User: The target is the ArnR1-like winged helix-turn-helix domain-containing protein from the TACK group.

Target sequence: MRPDIIVIARILDALYNEGRMKKTHLQMASRLNYPAFIKYIEWLQEKKLVRLIEDKDGEYLELTQQGRESYERVVTWLKDYLGKL

Starting minibinder: DEEEEEEDDEEKRKELRKELKKLKKIVEKLIKKAKKSPGSEEDKELLDDIEGFKFIIEIFEDEDEEFSEREVEQIEKLKQAIRYYIEKFKRAQ

In silico complex, binder last:
Amino acid sequence: MRPDIIVIARILDALYNEGRMKKTHLQMASRLNYPAFIKYIEWLQEKKLVRLIEDKDGEYLELTQQGRESYERVVTWLKDYLGKL
Amino acid sequence: DEEEEEEDDEEKRKELRKELKKLKKIVEKLIKKAKKSPGSEEDKELLDDIEGFKFIIEIFEDEDEEFSEREVEQIEKLKQAIRYYIEKFKRAQ
């Protein structure tokens, strides 16, 4: 499945602003149903933009360094040319 | 007529994929040139924008799936943005 760039930007934006998030919170921010959300997370992990982190409180998702760089490039362009997130 | 409209849309989408590949090559060349001659702070911001376009092109190029109508619109806006930045980059050189 090819991801929608607006949805990718929304997920990256949520992680960028929050730092790290549990899956359920990130899913809510993405506005995706669960099956679609999982596909997006798998895509982001394959591209090495997001990683899974295990902590005492459970599992979290966060941006990699590459993910932060990609967010900064994508969000600036989207705000200027495709409309707001 | 819907079958003909679907065939026209398919051919339009194939042309869009060809155009994306051409744009990607142009963007890659600009990135190479910009990295050889790092300039002012404005040149660095322009380079970041161009690298962002490469990432976005790669999202659309990544699979053989047909473009949705929304994706077609996004690609057309992307083409306009890239052409604008190419002209600005040429003038900054």

Advisor: All structures and binding outcomes discussed here are computed predictions, not measurements.

User: Is the binder's D62E variant expected to keep, gain or lose binding?

Advisor: It is likely to gain binding. The binder's Asp62, in the loop between helices 3 and 4, forms a salt bridge with target Lys47. Glu62 keeps that bridge, packs against and hydrogen-bonds to target Trp43, and adds a backbone hydrogen bond to target Arg2. The extra methylene probably lets the acid reach both Trp43 and Lys47. This variant becomes the reference, the design that new swaps are made on and compared with.

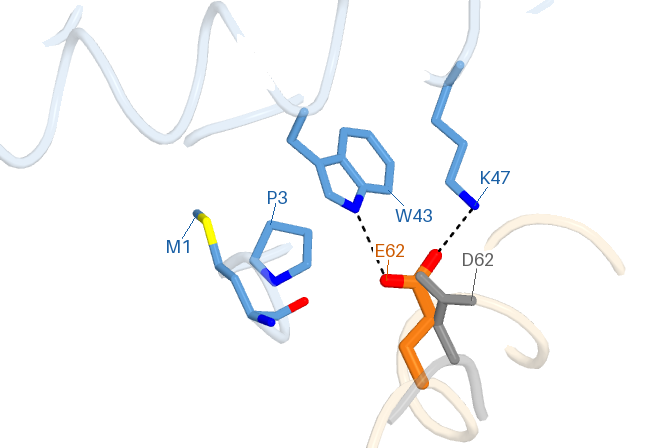
D62E with the old side chain in gray, the new one in orange, and target Met1, Pro3, Trp43 and Lys47 in blue. Dashes in these pictures mark polar contacts in a single prediction; the text goes by what most predictions agree on, which may be fewer bonds.

User: Does E62T with Y85L lose or gain affinity relative to the reference?

Advisor: It loses predicted affinity. The binder's Thr62 only grazes target Met1, Arg2 and Trp43, and the bridge to Lys47 is gone. On binder helix 4, Leu85 loses the faint contact Tyr85 has with target Tyr81. The short, neutral threonine seems the likelier cause, though the swaps are not separated. Neither is kept.

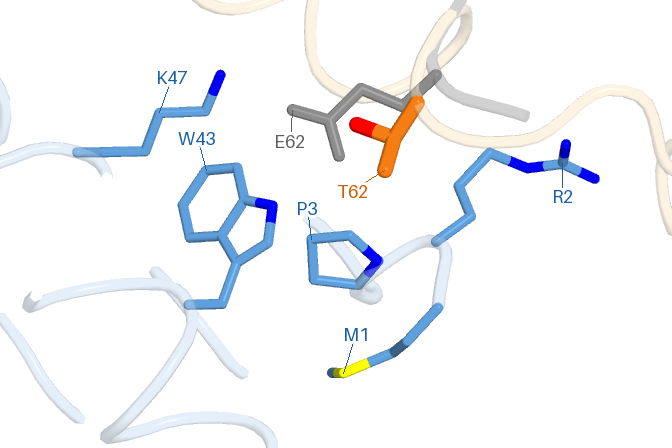
E62T with target Met1, Arg2, Pro3, Trp43 and Lys47.

User: How does binding shift, if at all, with F60L and E63G?

Advisor: It is predicted to shift upward. On binder helix 3, Phe60 rests against target Ile5, whereas Leu60 makes a backbone hydrogen bond to target Arg2. In the loop, Gly63 largely gives up Glu63's hold on target Met1 and Arg2, but binder Glu62 now packs against target Arg2 and Pro3. Glycine's flexibility may help the loop settle. Both swaps enter the reference.

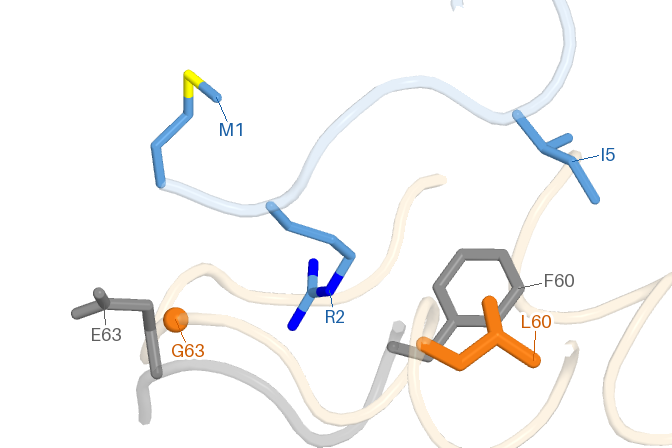
F60L and E63G with target Met1, Arg2 and Ile5.

User: Tell me plainly whether combining F55N, I59L and E62Q helps or harms binding.

Advisor: It harms predicted binding greatly. In the reference, helix 3 lays Phe55 against target Leu49, Ser70 and Val74, and Ile59 against target Pro3, Ile5 and Trp43. The variant cannot be placed reliably, so its contacts are unknown. Losing the ring, reshaping position 59 or removing Glu62's charge could each contribute. The reference stands.

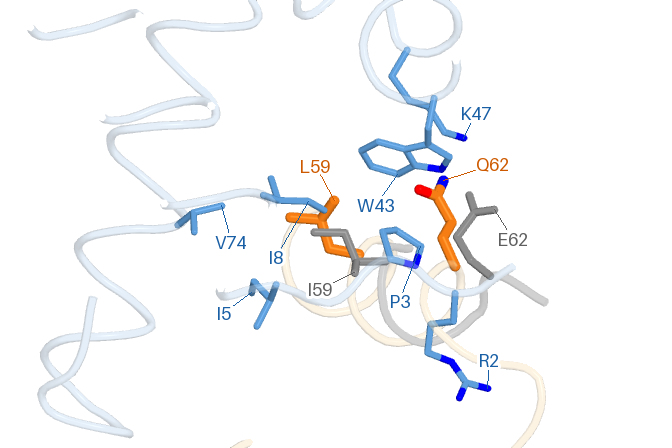
I59L and E62Q overlaid on the reference pose, with target Pro3, Ile5, Trp43 and Lys47.

User: Would E41K, I50A and A81S together help or hurt the interaction?

Advisor: They are expected to help. On binder helix 4, Ala81 touches target Tyr81, while Ser81 uses its added polarity, apparently, to hydrogen-bond with target Trp77. Binder Leu60 also picks up target Ile5. Positions 41 and 50 on helix 3 have no lasting target contact before or after, so the serine is a plausible but unproven explanation. All three carry forward.

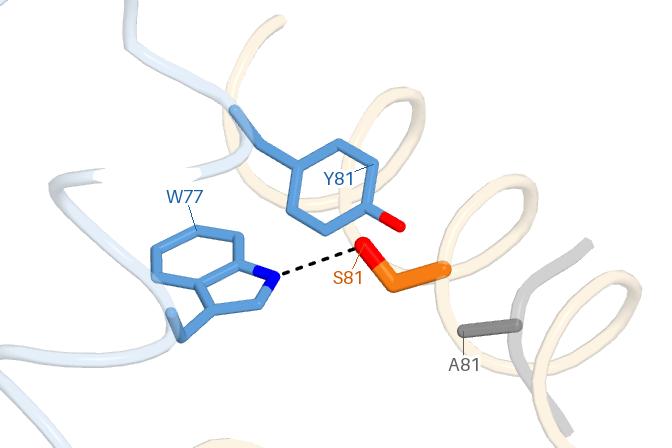
A81S with target Trp77 and Tyr81.

User: Should F55Y with L78F count as an upgrade or a downgrade?

Advisor: A large predicted downgrade. The binder's Tyr55 hydrogen-bonds to target Ser70 and still meets Val74, but loses Phe55's packing against target Trp43 and Leu49. On binder helix 4, Phe78 contacts target Trp77 as Leu78 does. The hydroxyl may draw the ring away from its nonpolar partners, although extra bulk at 78 could also matter. Both are dropped.

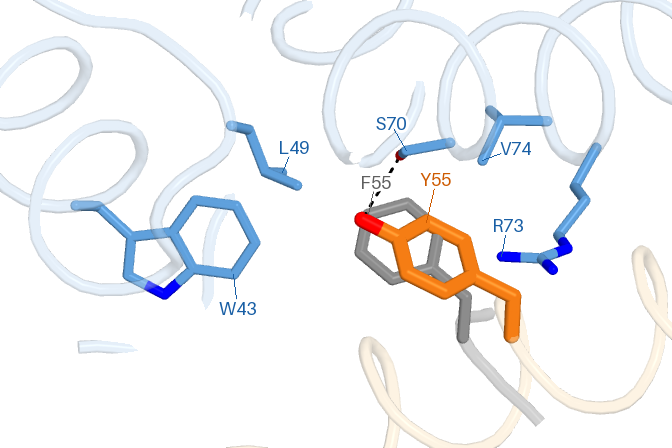
F55Y with target Trp43, Leu49, Ser70, Arg73 and Val74.

User: Is F55K with R70Y expected to keep, gain or lose binding?

Advisor: It is likely to lose a great deal, and no dependable bound arrangement emerges. The binder's Lys55 offers a charge to the largely nonpolar patch that Phe55 covers. On helix 4, Tyr70 cannot reproduce Arg70's salt bridge with target Asp4. Either could be costly, and the reference is unchanged.

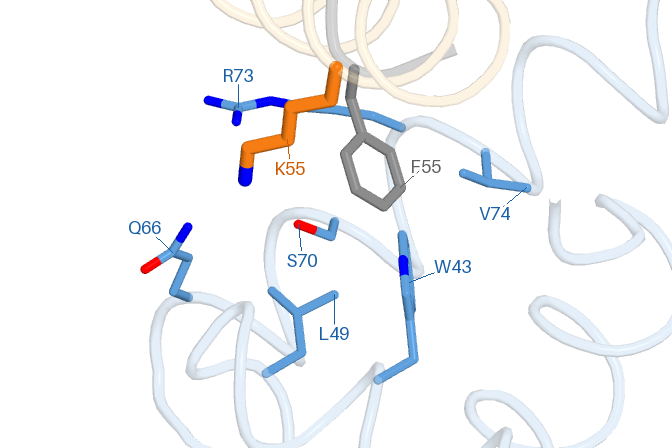
F55K overlaid on the reference pose, with target Trp43, Leu49, Ser70 and Val74.

User: Does G52Y with R70Y lose or gain affinity?

Advisor: It loses predicted affinity heavily. The binder's Gly52, on helix 3, just brushes target Arg73, so a tyrosine there might crowd the target helix. Binder Arg70's charge is removed too. Without a trustworthy model of this complex, both explanations remain guesses. Neither swap stays.

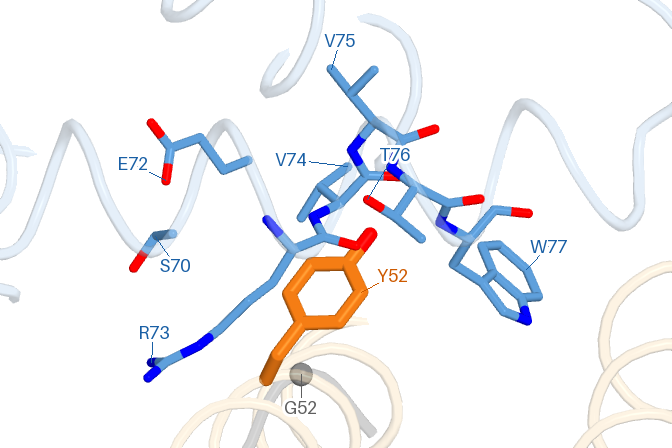
G52Y overlaid on the reference pose, with target Ser70, Arg73, Val74 and Trp77.

User: How does binding shift with R17D and R70Y?

Advisor: Predicted binding shifts sharply downward. Arg17 on binder helix 2 lies near the like charge of target Arg2, so an acid looks sensible, yet the variant finds no convincing placement and is set aside. All three variants with R70Y fare badly, which suggests that the bridge to target Asp4 matters, although none tests that swap alone.

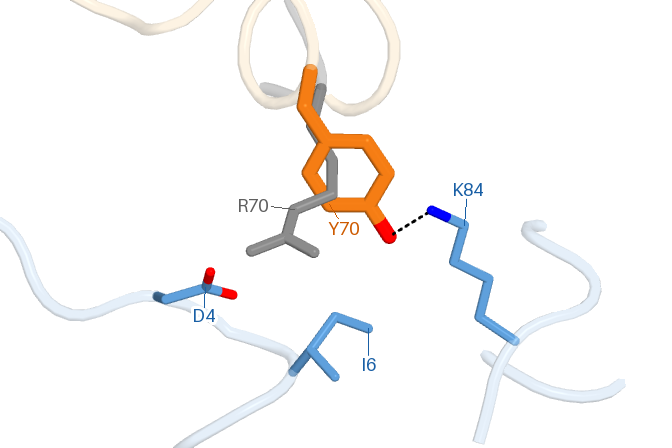
R70Y with target Asp4, Ile6 and Lys84.

User: Plainly, do I56F, E65Q and E71N help or harm?

Advisor: They harm modelled binding severely. In the reference, Ile56 on helix 3 leans on target Trp77, loop residue Glu65 contacts target Met1 and Arg2, and Glu71 on helix 4 forms a salt bridge with that arginine. The variant's position is too uncertain to read contacts from. Crowding at 56 and the lost charge at 71 are reasonable suspects. None is retained.

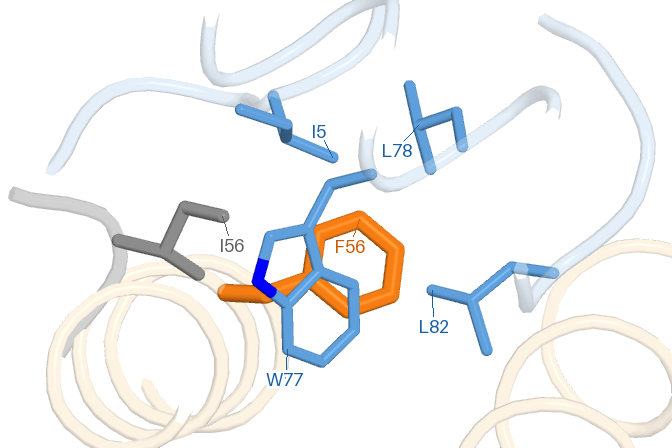
I56F with target Ile5, Trp77, Leu78 and Leu82.

User: Would E5Q with F67Y help or hurt?

Advisor: It is predicted to help. Position 5 on binder helix 1 makes no consistent target contact either way. In the loop, Tyr67 lies against target Arg2 just as Phe67 does. Aromatic rings suit arginine's flat, charged end, but the contacts do not explain the gain. Both swaps join the reference.

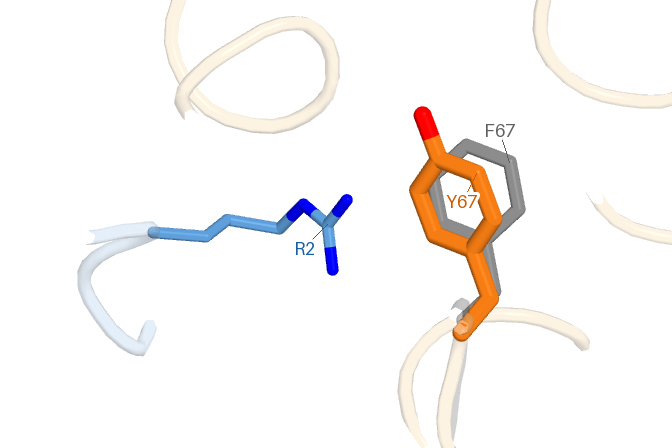
F67Y with target Arg2.

User: Should E62L be considered an upgrade or a downgrade?

Advisor: A steep downgrade in predicted binding. The binder's Leu62 keeps the backbone hydrogen bond to target Arg2 and the packing against Arg2, Pro3 and Trp43, but cannot pair with target Lys47. Since this is a lone swap that preserves so much, it suggests the carboxylate itself is important. Glu62 stays.

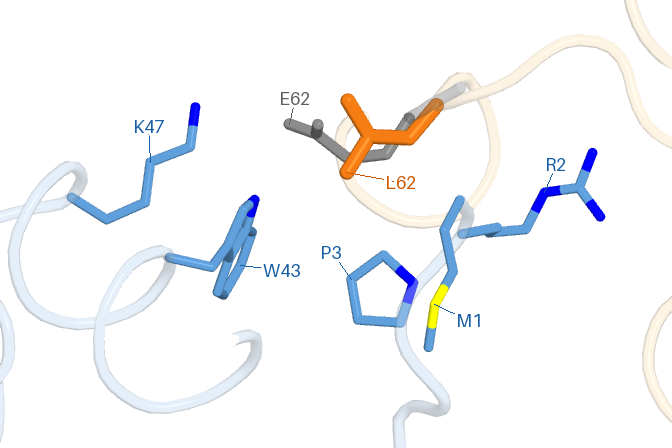
E62L with target Met1, Arg2, Pro3, Trp43 and Lys47.

User: Is D48N with E73L expected to keep, gain or lose binding?

Advisor: It is likely to keep about the same binding. On binder helix 3, Asn48 packs against target Arg73, which Asp48 only skims in this comparison, while binder Phe55 loses touch with target Trp43. The binder's own position 73, on helix 4, has no stable target partner before or after. The reference remains as it is.

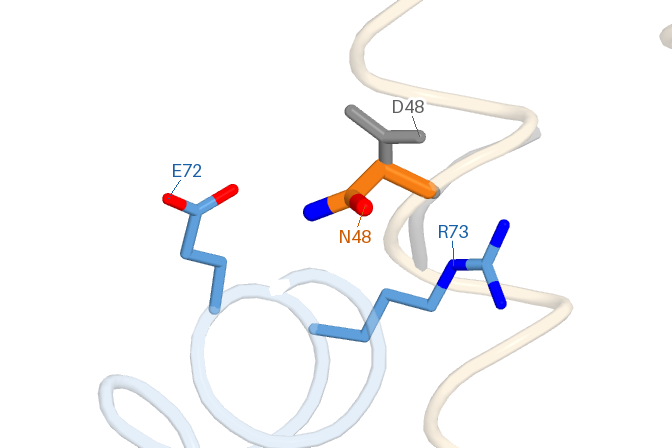
D48N with target Glu72 and Arg73.

User: Does F55R lose or gain affinity?

Advisor: It loses much of its predicted affinity, and no bound position is well supported. The binder's Phe55 sits among target Trp43, Leu49, Ser70 and Val74, where a charged group would probably shed water with little in return. This single swap agrees with the combinations that put asparagine, tyrosine or lysine there. Phe55 is kept.

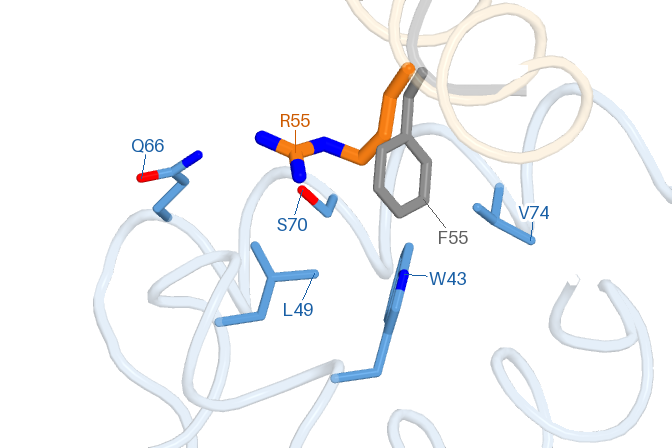
F55R overlaid on the reference pose, with target Trp43, Leu49, Ser70 and Val74.

User: How does binding shift with E62Q and L78Y?

Advisor: It shifts far downward in the prediction. The binder's Gln62 still meets target Arg2 and Pro3 but loses Trp43 and the Lys47 bridge. Binder Tyr78 stays against target Trp77, while binder Ser81's hydrogen bond to that ring disappears. This fits a need for charge at 62, though the larger residue at 78 may share the blame. Neither carries forward.

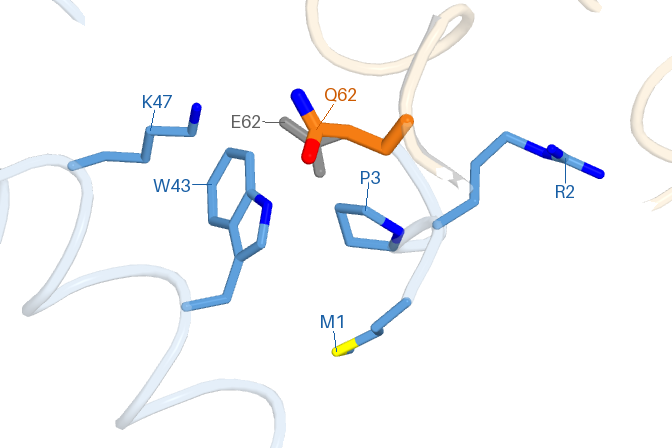
E62Q with target Met1, Arg2, Pro3, Trp43 and Lys47.

User: Tell me plainly whether Y67I helps or harms.

Advisor: It harms predicted binding badly. The binder's Tyr67 packs against target Arg2, which Ile67 hardly reaches, and new packing from binder Glu71 on that arginine does not compensate. Since phenylalanine and tyrosine both make the contact, a flat aromatic face probably counts for more than hydrophobicity alone. Tyr67 remains.

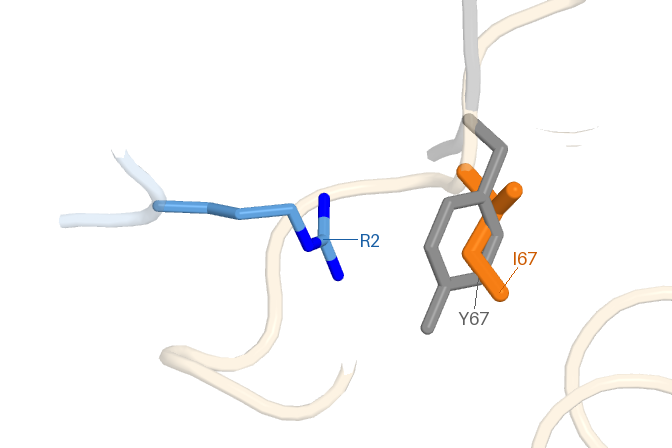
Y67I with target Arg2.

User: Would I59F with E65S help or hurt?

Advisor: It is expected to hurt considerably. The binder's Phe59 adds target Asp4 and Ile8 to Ile59's partners, Pro3, Ile5 and Trp43. However, neighboring binder Leu60 loses target Arg2 and Ile5, and Ser65 retains Glu65's backbone bond without its packing on target Met1 and Arg2. The ring may touch more residues while displacing its neighbors. Both swaps are discarded.

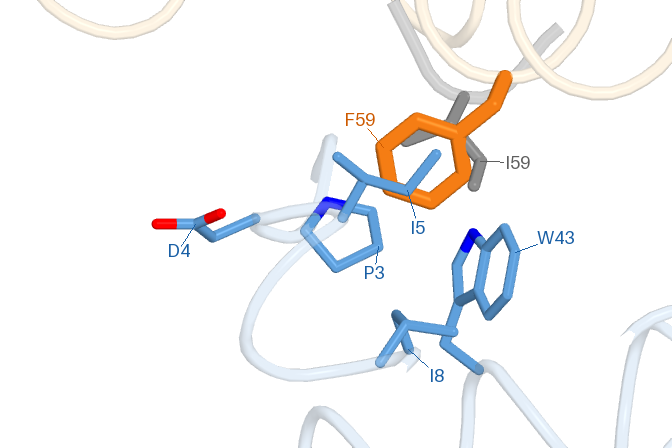
I59F with target Pro3, Asp4, Ile5, Ile8 and Trp43.

User: Should E51L with I56L count as an upgrade or a downgrade?

Advisor: A predicted upgrade. On binder helix 3, Leu51 packs against target Arg73 as Glu51 does. Leu56 keeps Ile56's contact with target Trp77 and also reaches target Ile5 and Val74, although binder Phe55 loses target Trp43. Branching farther from the backbone may fill this nonpolar surface better, but neither swap is tested alone. Both enter the reference.

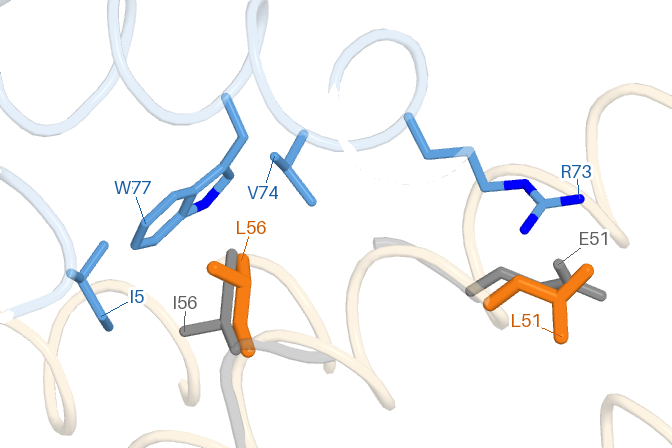
E51L and I56L with target Ile5, Arg73, Val74 and Trp77.

User: Is the variant with E66P, Q80E and I86V expected to keep, gain or lose binding?

Advisor: It is likely to keep it, roughly unchanged. In the binder's loop, Pro66 preserves Glu66's hydrogen bond to target Arg2, presumably because that bond uses the backbone. Positions 80 and 86 on helix 4 have no persistent target contact in either form. The swaps are not adopted.

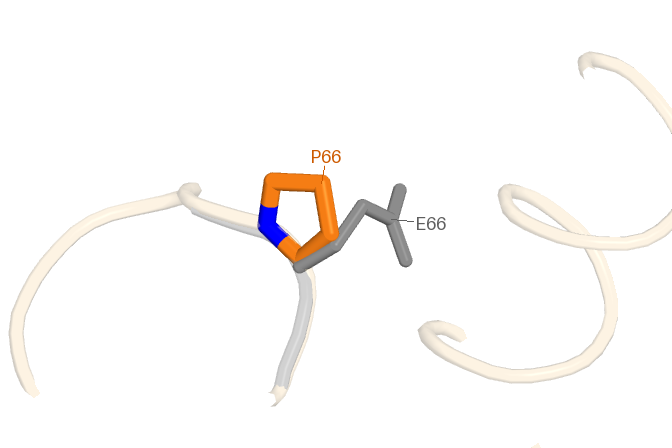
Close-up of E66P in the binder.

User: Which design is best overall?

Advisor: The one carrying E5Q, E41K, I50A, E51L, I56L, F60L, D62E, E63G, F67Y and A81S. It is predicted to bind far better than the start, and its interface is modelled with confidence.

Final sequence: DEEEQEEDDEEKRKELRKELKKLKKIVEKLIKKAKKSPGSKEDKELLDDALGFKFLIEILEEGDEEYSEREVEQIEKLKQSIRYYIEKFKRAQ

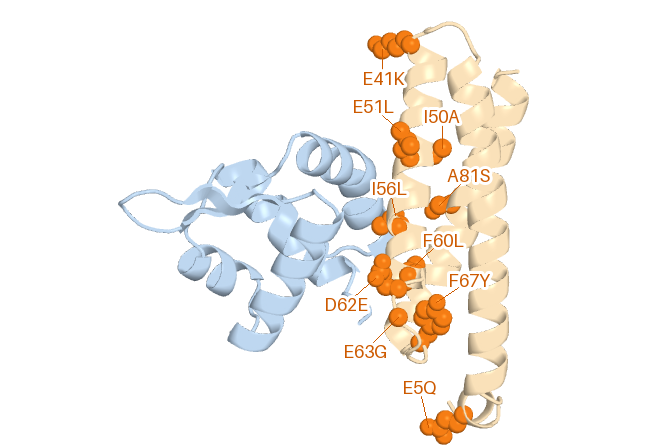
The final complex, with the target in pale blue, the binder in pale orange and side chains that differ from the start as orange spheres.

User: What does this target want from a binder?

Advisor: The predictions favor a closely fitted nonpolar face on binder helix 3: phenylalanine at 55 against target Leu49 and Ser70, leucine at 56 against target Ile5, Val74 and Trp77, and isoleucine at 59 against target Pro3, Ile5 and Trp43. From helix 4, binder Leu78 packs against target Trp77 while the small, polar Ser81 hydrogen-bonds to it.

In the loop, they favor glutamate at 62, with the reach and charge for target Trp43 and Lys47, and an aromatic ring at 67 against target Arg2. That arginine also takes backbone hydrogen bonds and a salt bridge from binder Glu71, while binder Arg70 pairs with target Asp4.

Single swaps argue most clearly against arginine at binder position 55, leucine at 62 and isoleucine at 67. Combined swaps suggest, less directly, avoiding other polar groups at 55, other neutral residues at 62, the loss of charge at 70 or 71, and bulky rings at 52, 56, 59 or 78.